# Fitting a nanobody to a CPCC family cysteine-rich protein

How can a binder cover exposed hydrophobic side chains while satisfying the charges and backbone groups beside them? That is the problem posed by this site, formed mostly of loops, on a CPCC family cysteine-rich protein from Bacillales. All structures and binding outcomes here are computed, not measured.

Target sequence: MQREKCPCCGFPTLDERGGYDICELCNWEDDGQDDLYADEVWGGPNGDYSLTEARRNFNKHLIMYRDNINILSQTDKKLKPKRS

Starting nanobody (VHH): QVQLVESGGGPVEAGGSLRLSCAASGRTEDLSLLAWFRQAPGKEREFLSVLRWRDGITSIADSVKGRFTMSRDPAKITVYLQMNGLKPEDTAVYYCAARSRYPSSGGGVIYYYIDWGQGTQVTVSS

In silico complex, binder last:
Amino acid sequence: MQREKCPCCGFPTLDERGGYDICELCNWEDDGQDDLYADEVWGGPNGDYSLTEARRNFNKHLIMYRDNINILSQTDKKLKPKRS
Amino acid sequence: QVQLVESGGGPVEAGGSLRLSCAASGRTEDLSLLAWFRQAPGKEREFLSVLRWRDGITSIADSVKGRFTMSRDPAKITVYLQMNGLKPEDTAVYYCAARSRYPSSGGGVIYYYIDWGQGTQVTVSS
Repeated sequence: MQREKCPCCGFPTLDERGGYDICELCNWEDDGQDDLYADEVWGGPNGDYSLTEARRNFNKHLIMYRDNINILSQTDKKLKPKRS
Repeated sequence: QVQLVESGGGPVEAGGSLRLSCAASGRTEDLSLLAWFRQAPGKEREFLSVLRWRDGITSIADSVKGRFTMSRDPAKITVYLQMNGLKPEDTAVYYCAARSRYPSSGGGVIYYYIDWGQGTQVTVSS
């Protein structure tokens, strides 16, 4: 059973593309955004992050968020593990 | 929180191989990811590879896929970067990084910390 690759970090963490699954590694919620529209901010579950910025942040410090990662605090439920 | 010590760097001729090691110690029970980066002079730090600690699954950057491989020894809490087919453009300081997760008591708050090693120099001559 092969999972789909997260467009942000490239890990096989998604059940399907565009299904709003949350990547357990980088925390990107997959709204279907891909390379063609990567520079756009679509809003919704990823807030004001574009896919391009999320990718850059992951490559910088291993999560989609900007440099304030120590404050991914009590309002962000995306980080729950997908252990099924 | 996690201390990281890289080793295995040094001079090597083009076409050669090196194996870098990164040993983790300290508060390793919350370790989630280990990664390799490099920084060449005058360039931004470049992501190379990442390993998910709980099961050892890896991802490798396209720029080095096929030449570099990441692995681990869980008993030693150590990851490796096997570098083959080295080129002069691979010359850089290679850094290990660790991401740890710290769930807070009772509140659903999760803290993430990034710890970095001091780096090991790799110099590839022609």

Numbering runs sequentially along each chain, without an antibody scheme, and residues belong to the binder unless assigned to the target. CDR1, CDR2 and CDR3 are the nanobody's variable loops. Each design mutates the current lead, the best sequence so far.

## Design 1

Q: In CDR3, Val109 has no stable contact and Tyr111 grazes target Asn70. How do p.Val109Ala and p.Tyr111Pro affect the bound state?

A: Its predicted stability is about the same, so the starting sequence remains the current lead. Neither replacement holds a contact, although a shifted pose brings Arg52 against target Phe11 and Ile57 against target Pro12.

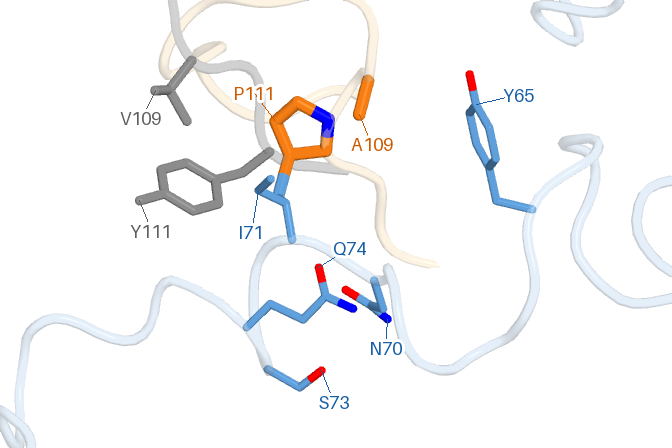
Mutations p.Val109Ala and p.Tyr111Pro with target Tyr65, Asn70 and Ile71, showing old side chains in gray, new ones in orange and target residues in blue. Here and below, any dashes link polar atoms that lie close in one sampled model; the discussion ignores those that don't recur across predictions.

## Design 2

Q: Thr58 in CDR2 brushes target Phe11, while Arg101 in CDR3 has no regular partner. How would p.Thr58Ile and p.Arg101Ala change engagement?

A: Modelled engagement is essentially unchanged, and neither is kept. Ile57 gains packing against target Pro12, but Ile58 still only skims target Phe11, perhaps too lightly for added hydrophobicity to matter.

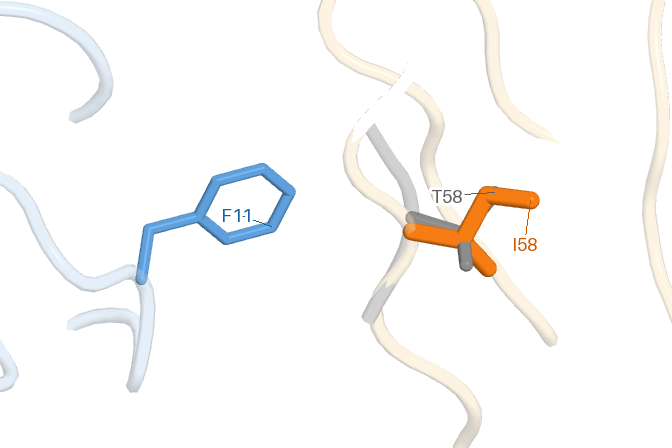
Mutation p.Thr58Ile beside target Phe11.

## Design 3

Q: Arg101 lacks a lasting contact, and Tyr111 just reaches target Asn70. What would you anticipate from p.Arg101Leu with p.Tyr111Gln?

A: Essentially no change in predicted binding, so the current lead stands. Leu101 finds no partner, and Gln111 rests against target Asn70 without evident benefit.

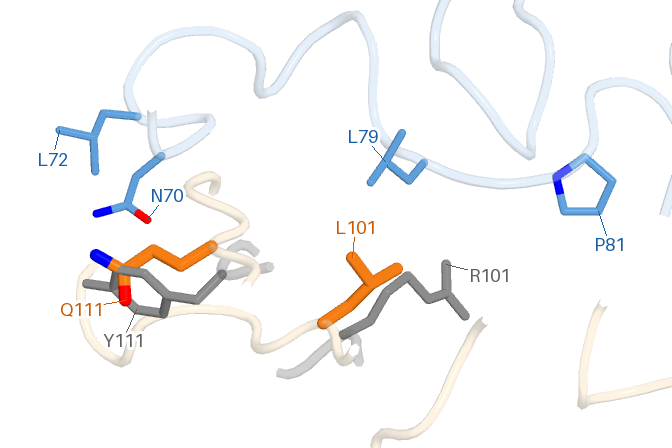
Mutations p.Arg101Leu and p.Tyr111Gln with target Asn70, Leu72 and Leu79.

## Design 4

Q: Leu33 in CDR1 lies against target Leu25 and Leu62. Is the p.Leu33Trp variant a worse binder than the current lead?

A: No, it is predicted to be better and becomes the current lead. In a shifted pose, Trp33 spans target Phe11, Glu24 and Leu25, and Arg52 also meets target Phe11. The broad aromatic ring probably covers this patch more fully than leucine does.

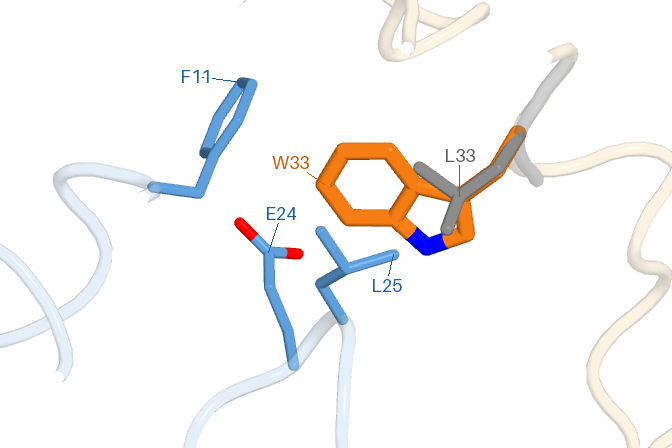
Mutation p.Leu33Trp with target Phe11, Glu24 and Leu25, the old binder overlaid on the new pose.

## Design 5

Q: Ile110 in CDR3 lightly touches target Leu72. What does p.Ile110Tyr do to binding?

A: It leaves computed binding about level and is dropped. The pose moves, with Tyr110 grazing target Leu79 and Tyr112 settling against that same leucine. The new ring seems too peripheral to contribute.

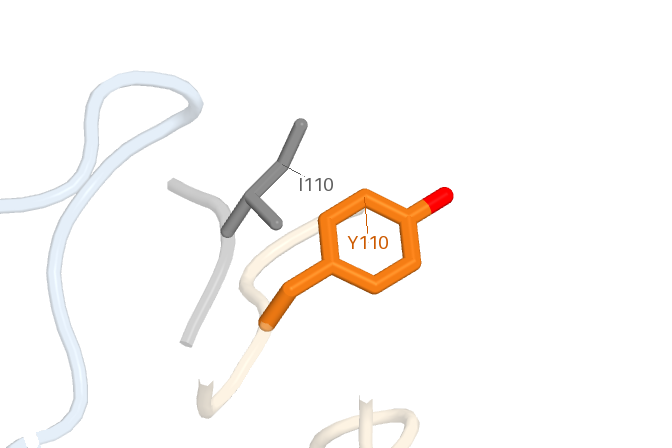
Mutation p.Ile110Tyr, with the old binder overlaid on the new pose and no target residue close enough to draw.

## Design 6

Q: Thr58 skims target Phe11, and Tyr111 now skims target Leu72. Do p.Thr58Asn and p.Tyr111Trp hurt binding?

A: No, predicted binding is essentially unchanged, and the current lead stays. Asn58 keeps the faint contact, while Trp111 lies more fully against target Leu72. Extra packing there apparently adds little.

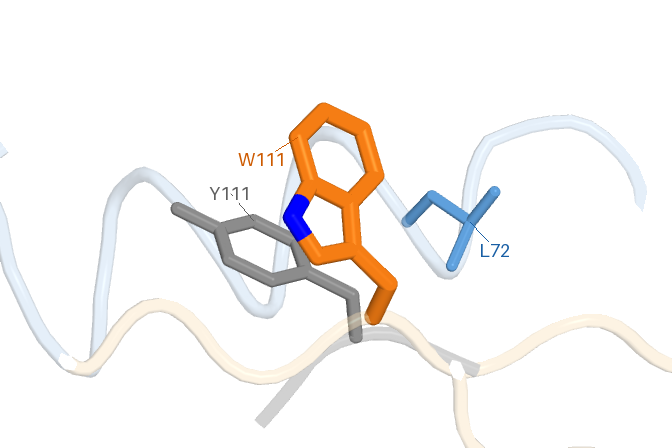
Mutation p.Tyr111Trp with target Leu72, the old binder superposed on the new pose.

## Design 7

Q: Arg52 in CDR2 leans on target Phe11 and forms a salt bridge with target Glu24. What impact does p.Arg52Ile have on the bound state?

A: The modelled complex is greatly destabilised, and the mutation is discarded. Ile52 only grazes target Thr13 and Glu24. As the pose shifts, Trp33 loses its packing against target Phe11 and Glu24, Ala35 leaves target Leu62, and Arg54 approaches the like-charged target Arg3.

Ser32 and Trp33 gain hydrogen bonds to the target backbone, but these apparently cannot replace arginine's combination of reach and positive charge.

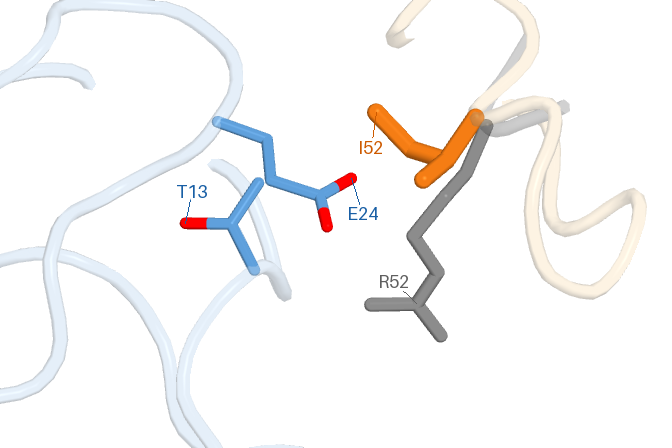
Mutation p.Arg52Ile with target Thr13 and Glu24, the old binder overlaid on the new pose.

## Design 8

Q: In CDR3, Pro103 has no persistent contact and Tyr111 brushes target Leu72. How would p.Pro103Val and p.Tyr111Leu alter engagement?

A: Engagement is expected to stay much the same, so neither is retained. Neither new side chain holds on to the target. The pose adjusts and framework Glu44 forms a salt bridge with target Lys60, without a net gain.

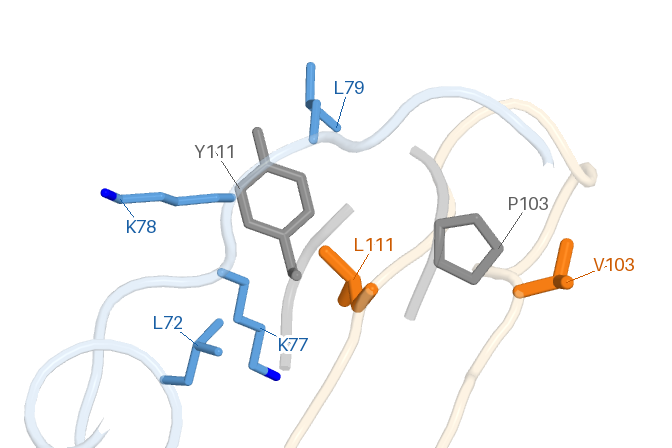
Mutations p.Pro103Val and p.Tyr111Leu with target Leu72, Lys77 and Leu79.

## Design 9

Q: Trp33 covers target Phe11, Glu24 and Leu25, while Tyr113 in CDR3 currently has no firm contact. What would you expect from p.Trp33Leu with p.Tyr113Ser?

A: A decline in predicted binding, so the current lead stands. Leu33 contacts only target Leu25, Ser113 has no partner, and Ile57 leaves target Phe11 as the pose moves. Design 4 suggests that losing the ring at 33 is responsible, though Ser113 may contribute.

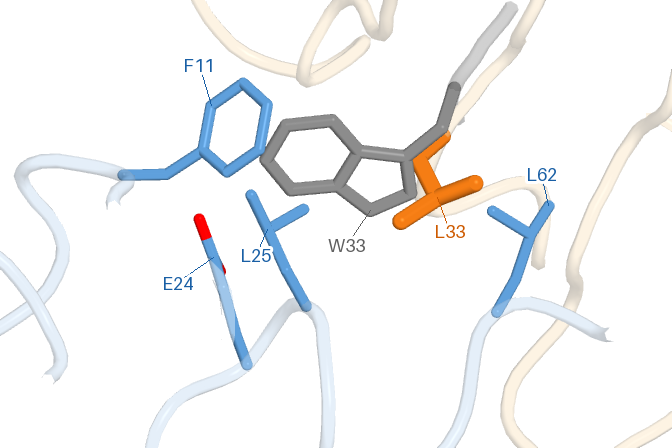
Mutation p.Trp33Leu with target Phe11, Glu24, Leu25 and Leu62.

## Design 10

Q: Trp33 rests on target Phe11, Glu24 and Leu25, and Val109 lacks a stable contact. Is the variant with p.Trp33Phe and p.Val109Tyr worse than the current lead?

A: No, it is predicted to bind better, and both mutations are carried forward. Phe33 keeps the same partners, Tyr109 has no settled contact, and a shift lets Arg99 in CDR3 hydrogen-bond to target Asn27. The smaller ring may fit more comfortably, but neither mutation is tested alone.

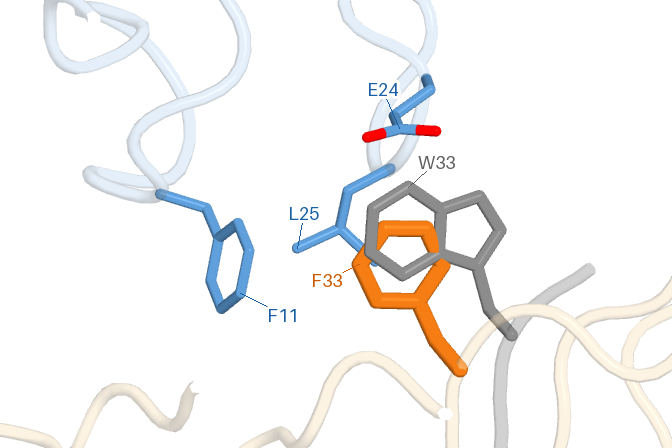
Mutation p.Trp33Phe with target Phe11, Glu24 and Leu25.

## Design 11

Q: Ile110 now grazes target Ser73 and Gln74. What does p.Ile110Tyr do in this background?

A: It leaves modelled binding about the same and is not kept. Tyr110 makes no lasting contact, again suggesting a peripheral position.

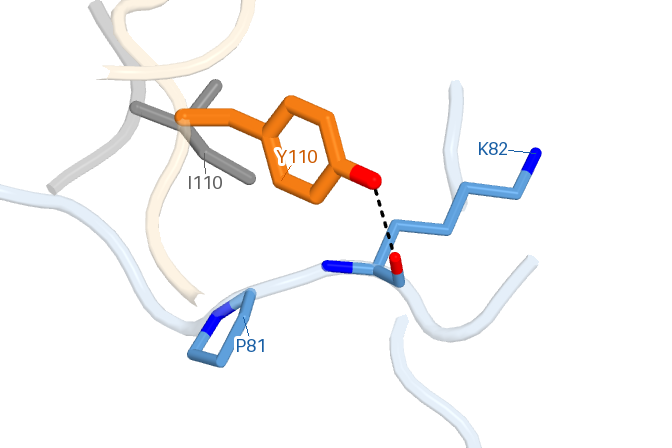
Mutation p.Ile110Tyr with target Pro81 and Lys82, the old binder superposed on the new pose.

## Design 12

Q: Val50 in CDR2 sits against target Phe11 and Leu25, and Ala97 in CDR3 just reaches target Leu62. Do p.Val50Leu and p.Ala97Tyr hurt binding?

A: Yes, predicted binding is far worse, and both are discarded. Leu50 meets target Phe11 and Leu62, and Tyr97 also presses on that leucine. In the shifted pose, Phe33 trades target Phe11 and Glu24 for target Leu62, which loses Ala35 but gains a backbone hydrogen bond from Arg99. Added bulk at either position plausibly pushes the interface out of register.

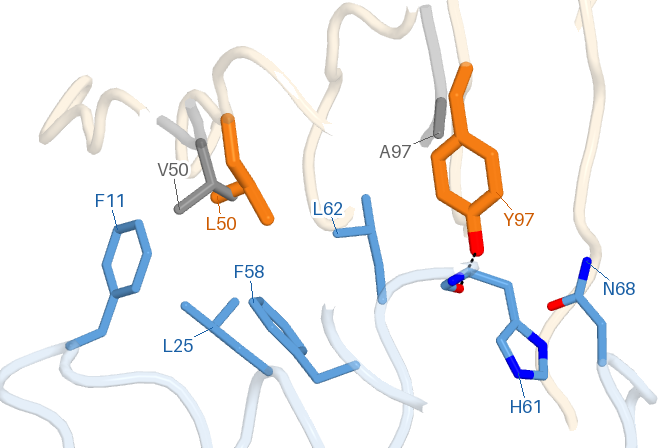
Mutations p.Val50Leu and p.Ala97Tyr with target Phe11, Leu25 and Leu62.

## Design 13

Q: Phe33 covers target Phe11, Glu24 and Leu25, while Arg52 touches the same phenylalanine and pairs with the glutamate. How do p.Phe33Tyr and p.Arg52Pro affect the bound state?

A: It is predicted to be severely destabilised, so the current lead stays. No reliable pose emerges, leaving no contacts to explain the result. Proline removes the charge and constrains the backbone, a plausible cause given Design 7, but the tyrosine's hydroxyl could also matter.

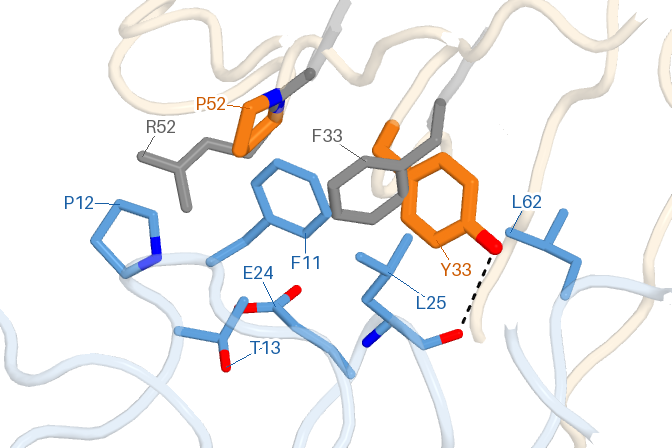
Mutations p.Phe33Tyr and p.Arg52Pro with target Phe11, Glu24 and Leu25.

## Design 14

Q: Arg99 hydrogen-bonds to target Asn27 and the backbone of target Leu25, while Arg101 has no consistent partner. How would p.Arg99Lys and p.Arg101Lys change engagement?

A: They strengthen computed engagement, and this design becomes the current lead. Lys99 keeps those bonding partners and adds the backbone of target Glu24, a residue that Lys101 brushes. Framework Phe47 loses its packing against target Leu62. Lysine's compact ammonium group may fit among the backbone carbonyls better than arginine's flat guanidinium, although the mutations' effects cannot be separated.

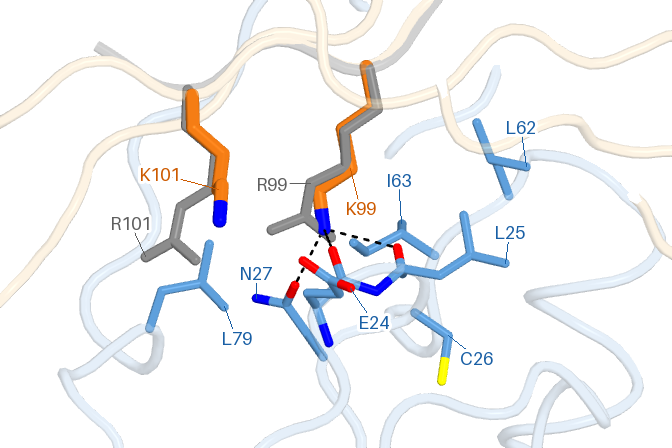
Mutations p.Arg99Lys and p.Arg101Lys with target Glu24, Leu25 and Asn27, the old binder overlaid on the new pose.

## Design 15

Q: Arg52 contacts target Phe11 and pairs with target Glu24, and Ile114 in CDR3 rests on target Ile63. What would you anticipate from p.Arg52Leu with p.Ile114His?

A: A large decline in predicted binding, so neither is kept. The binder adopts a different pose, with Leu52 against target Phe11 and Pro12 and His114 grazing target Lys77. The missing salt bridge is a likely cause, as in Design 7, possibly compounded by lost packing at 114.

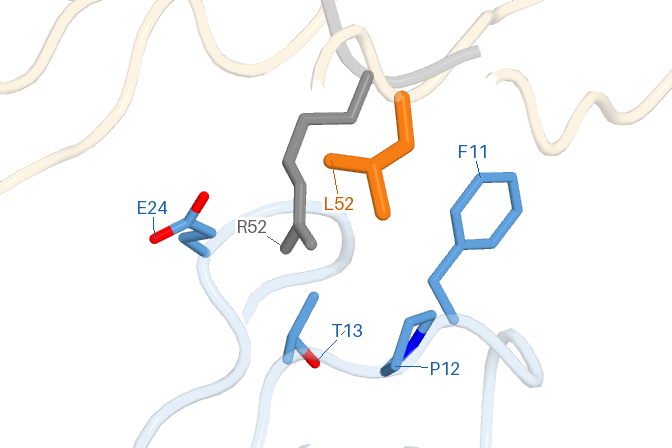
Mutation p.Arg52Leu with target Phe11, Pro12, Thr13 and Glu24.

## Design 16

Q: Gly108 in CDR3 makes no sustained contact. Does the p.Gly108Thr variant bind worse than the current lead?

A: No, it is modelled as roughly equivalent and is not adopted. Thr108 also lacks a partner, which probably explains the indifference.

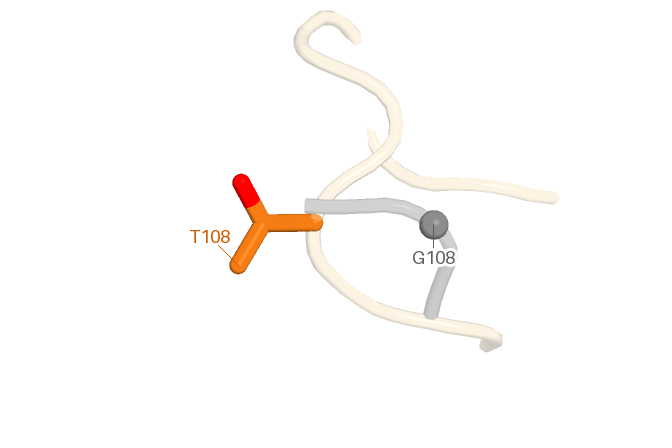
Mutation p.Gly108Thr, with the old binder superposed on the new pose and no target residue near enough to show.

## Design 17

Q: Ile110 now lightly touches target Leu79. What does p.Ile110Leu do to binding?

A: Predicted binding hardly changes, and the current lead remains. Leu110 holds no contact, and the shifted pose loses a salt bridge between Glu44 and target Lys60. As in Design 8, that bridge appears to matter little.

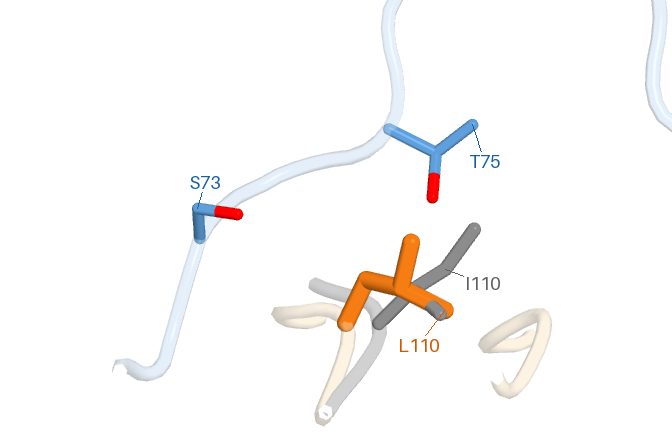
Mutation p.Ile110Leu with target Ser73 and Thr75, the old binder overlaid on the new pose.

## Design 18

Q: Tyr109 now lies against target Lys77 and Lys80, and Tyr111 skims target Lys77. Do p.Tyr109Arg and p.Tyr111Thr hurt binding?

A: No, computed binding is essentially unchanged, and neither is retained. The pose shifts, leaving Arg109 without a stable partner, Thr111 against target Leu79, and Tyr112 against target Asn27 and Ile71. This stretch of CDR3 seems able to exchange contacts at little cost.

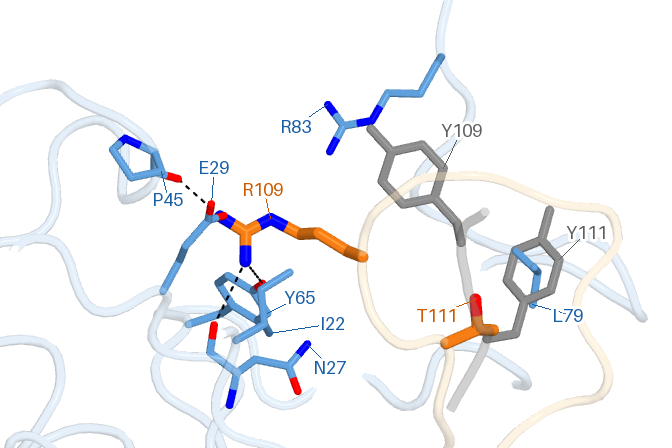
Mutations p.Tyr109Arg and p.Tyr111Thr with target Asn27, Tyr65 and Leu79, the old binder superposed on the new pose.

## The resulting nanobody

The best overall is Design 14, which differs from the start by p.Leu33Phe, p.Arg99Lys, p.Arg101Lys and p.Val109Tyr. It is predicted to bind far better than the starting nanobody, with a confidently modelled interface.

Final sequence: QVQLVESGGGPVEAGGSLRLSCAASGRTEDLSFLAWFRQAPGKEREFLSVLRWRDGITSIADSVKGRFTMSRDPAKITVYLQMNGLKPEDTAVYYCAAKSKYPSSGGGYIYYYIDWGQGTQVTVSS

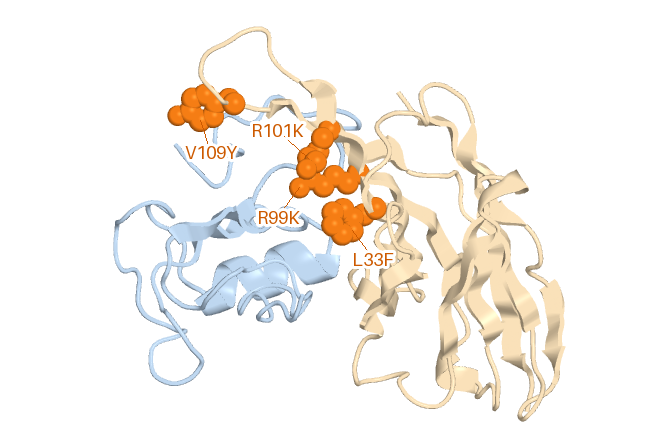
The final complex, with the target in pale blue, the binder in pale orange and side chains that differ from the start as orange spheres.

## What does this target want from a binder?

The predictions favour a close fit around target Phe11, Glu24 and Leu25. Position 33 does best with an aromatic ring spanning that patch: tryptophan outperforms leucine, and phenylalanine, introduced alongside Tyr109, does better still. Arg52 supplies both packing and a salt bridge to target Glu24, which Arg54 also pairs with. Position 99 suits a positively charged hydrogen-bond donor facing the target backbone, with lysines at 99 and 101 jointly preferred to arginines.

Around this core, Val50, Ile57 and Ser59 border target Phe11. Framework Phe37, Arg45 and Phe47 meet the target stretch from Phe58 to Leu62, while Tyr112 and Ile114 cover target Ile63. Most of these supporting positions go untested.

The predictions argue against replacing Arg52, since every design lacking it fares far worse, and against enlarging Val50 and Ala97 together. Designs confined to positions 58, 101, 103 and 108 to 111 make little predicted difference, even when they add contacts.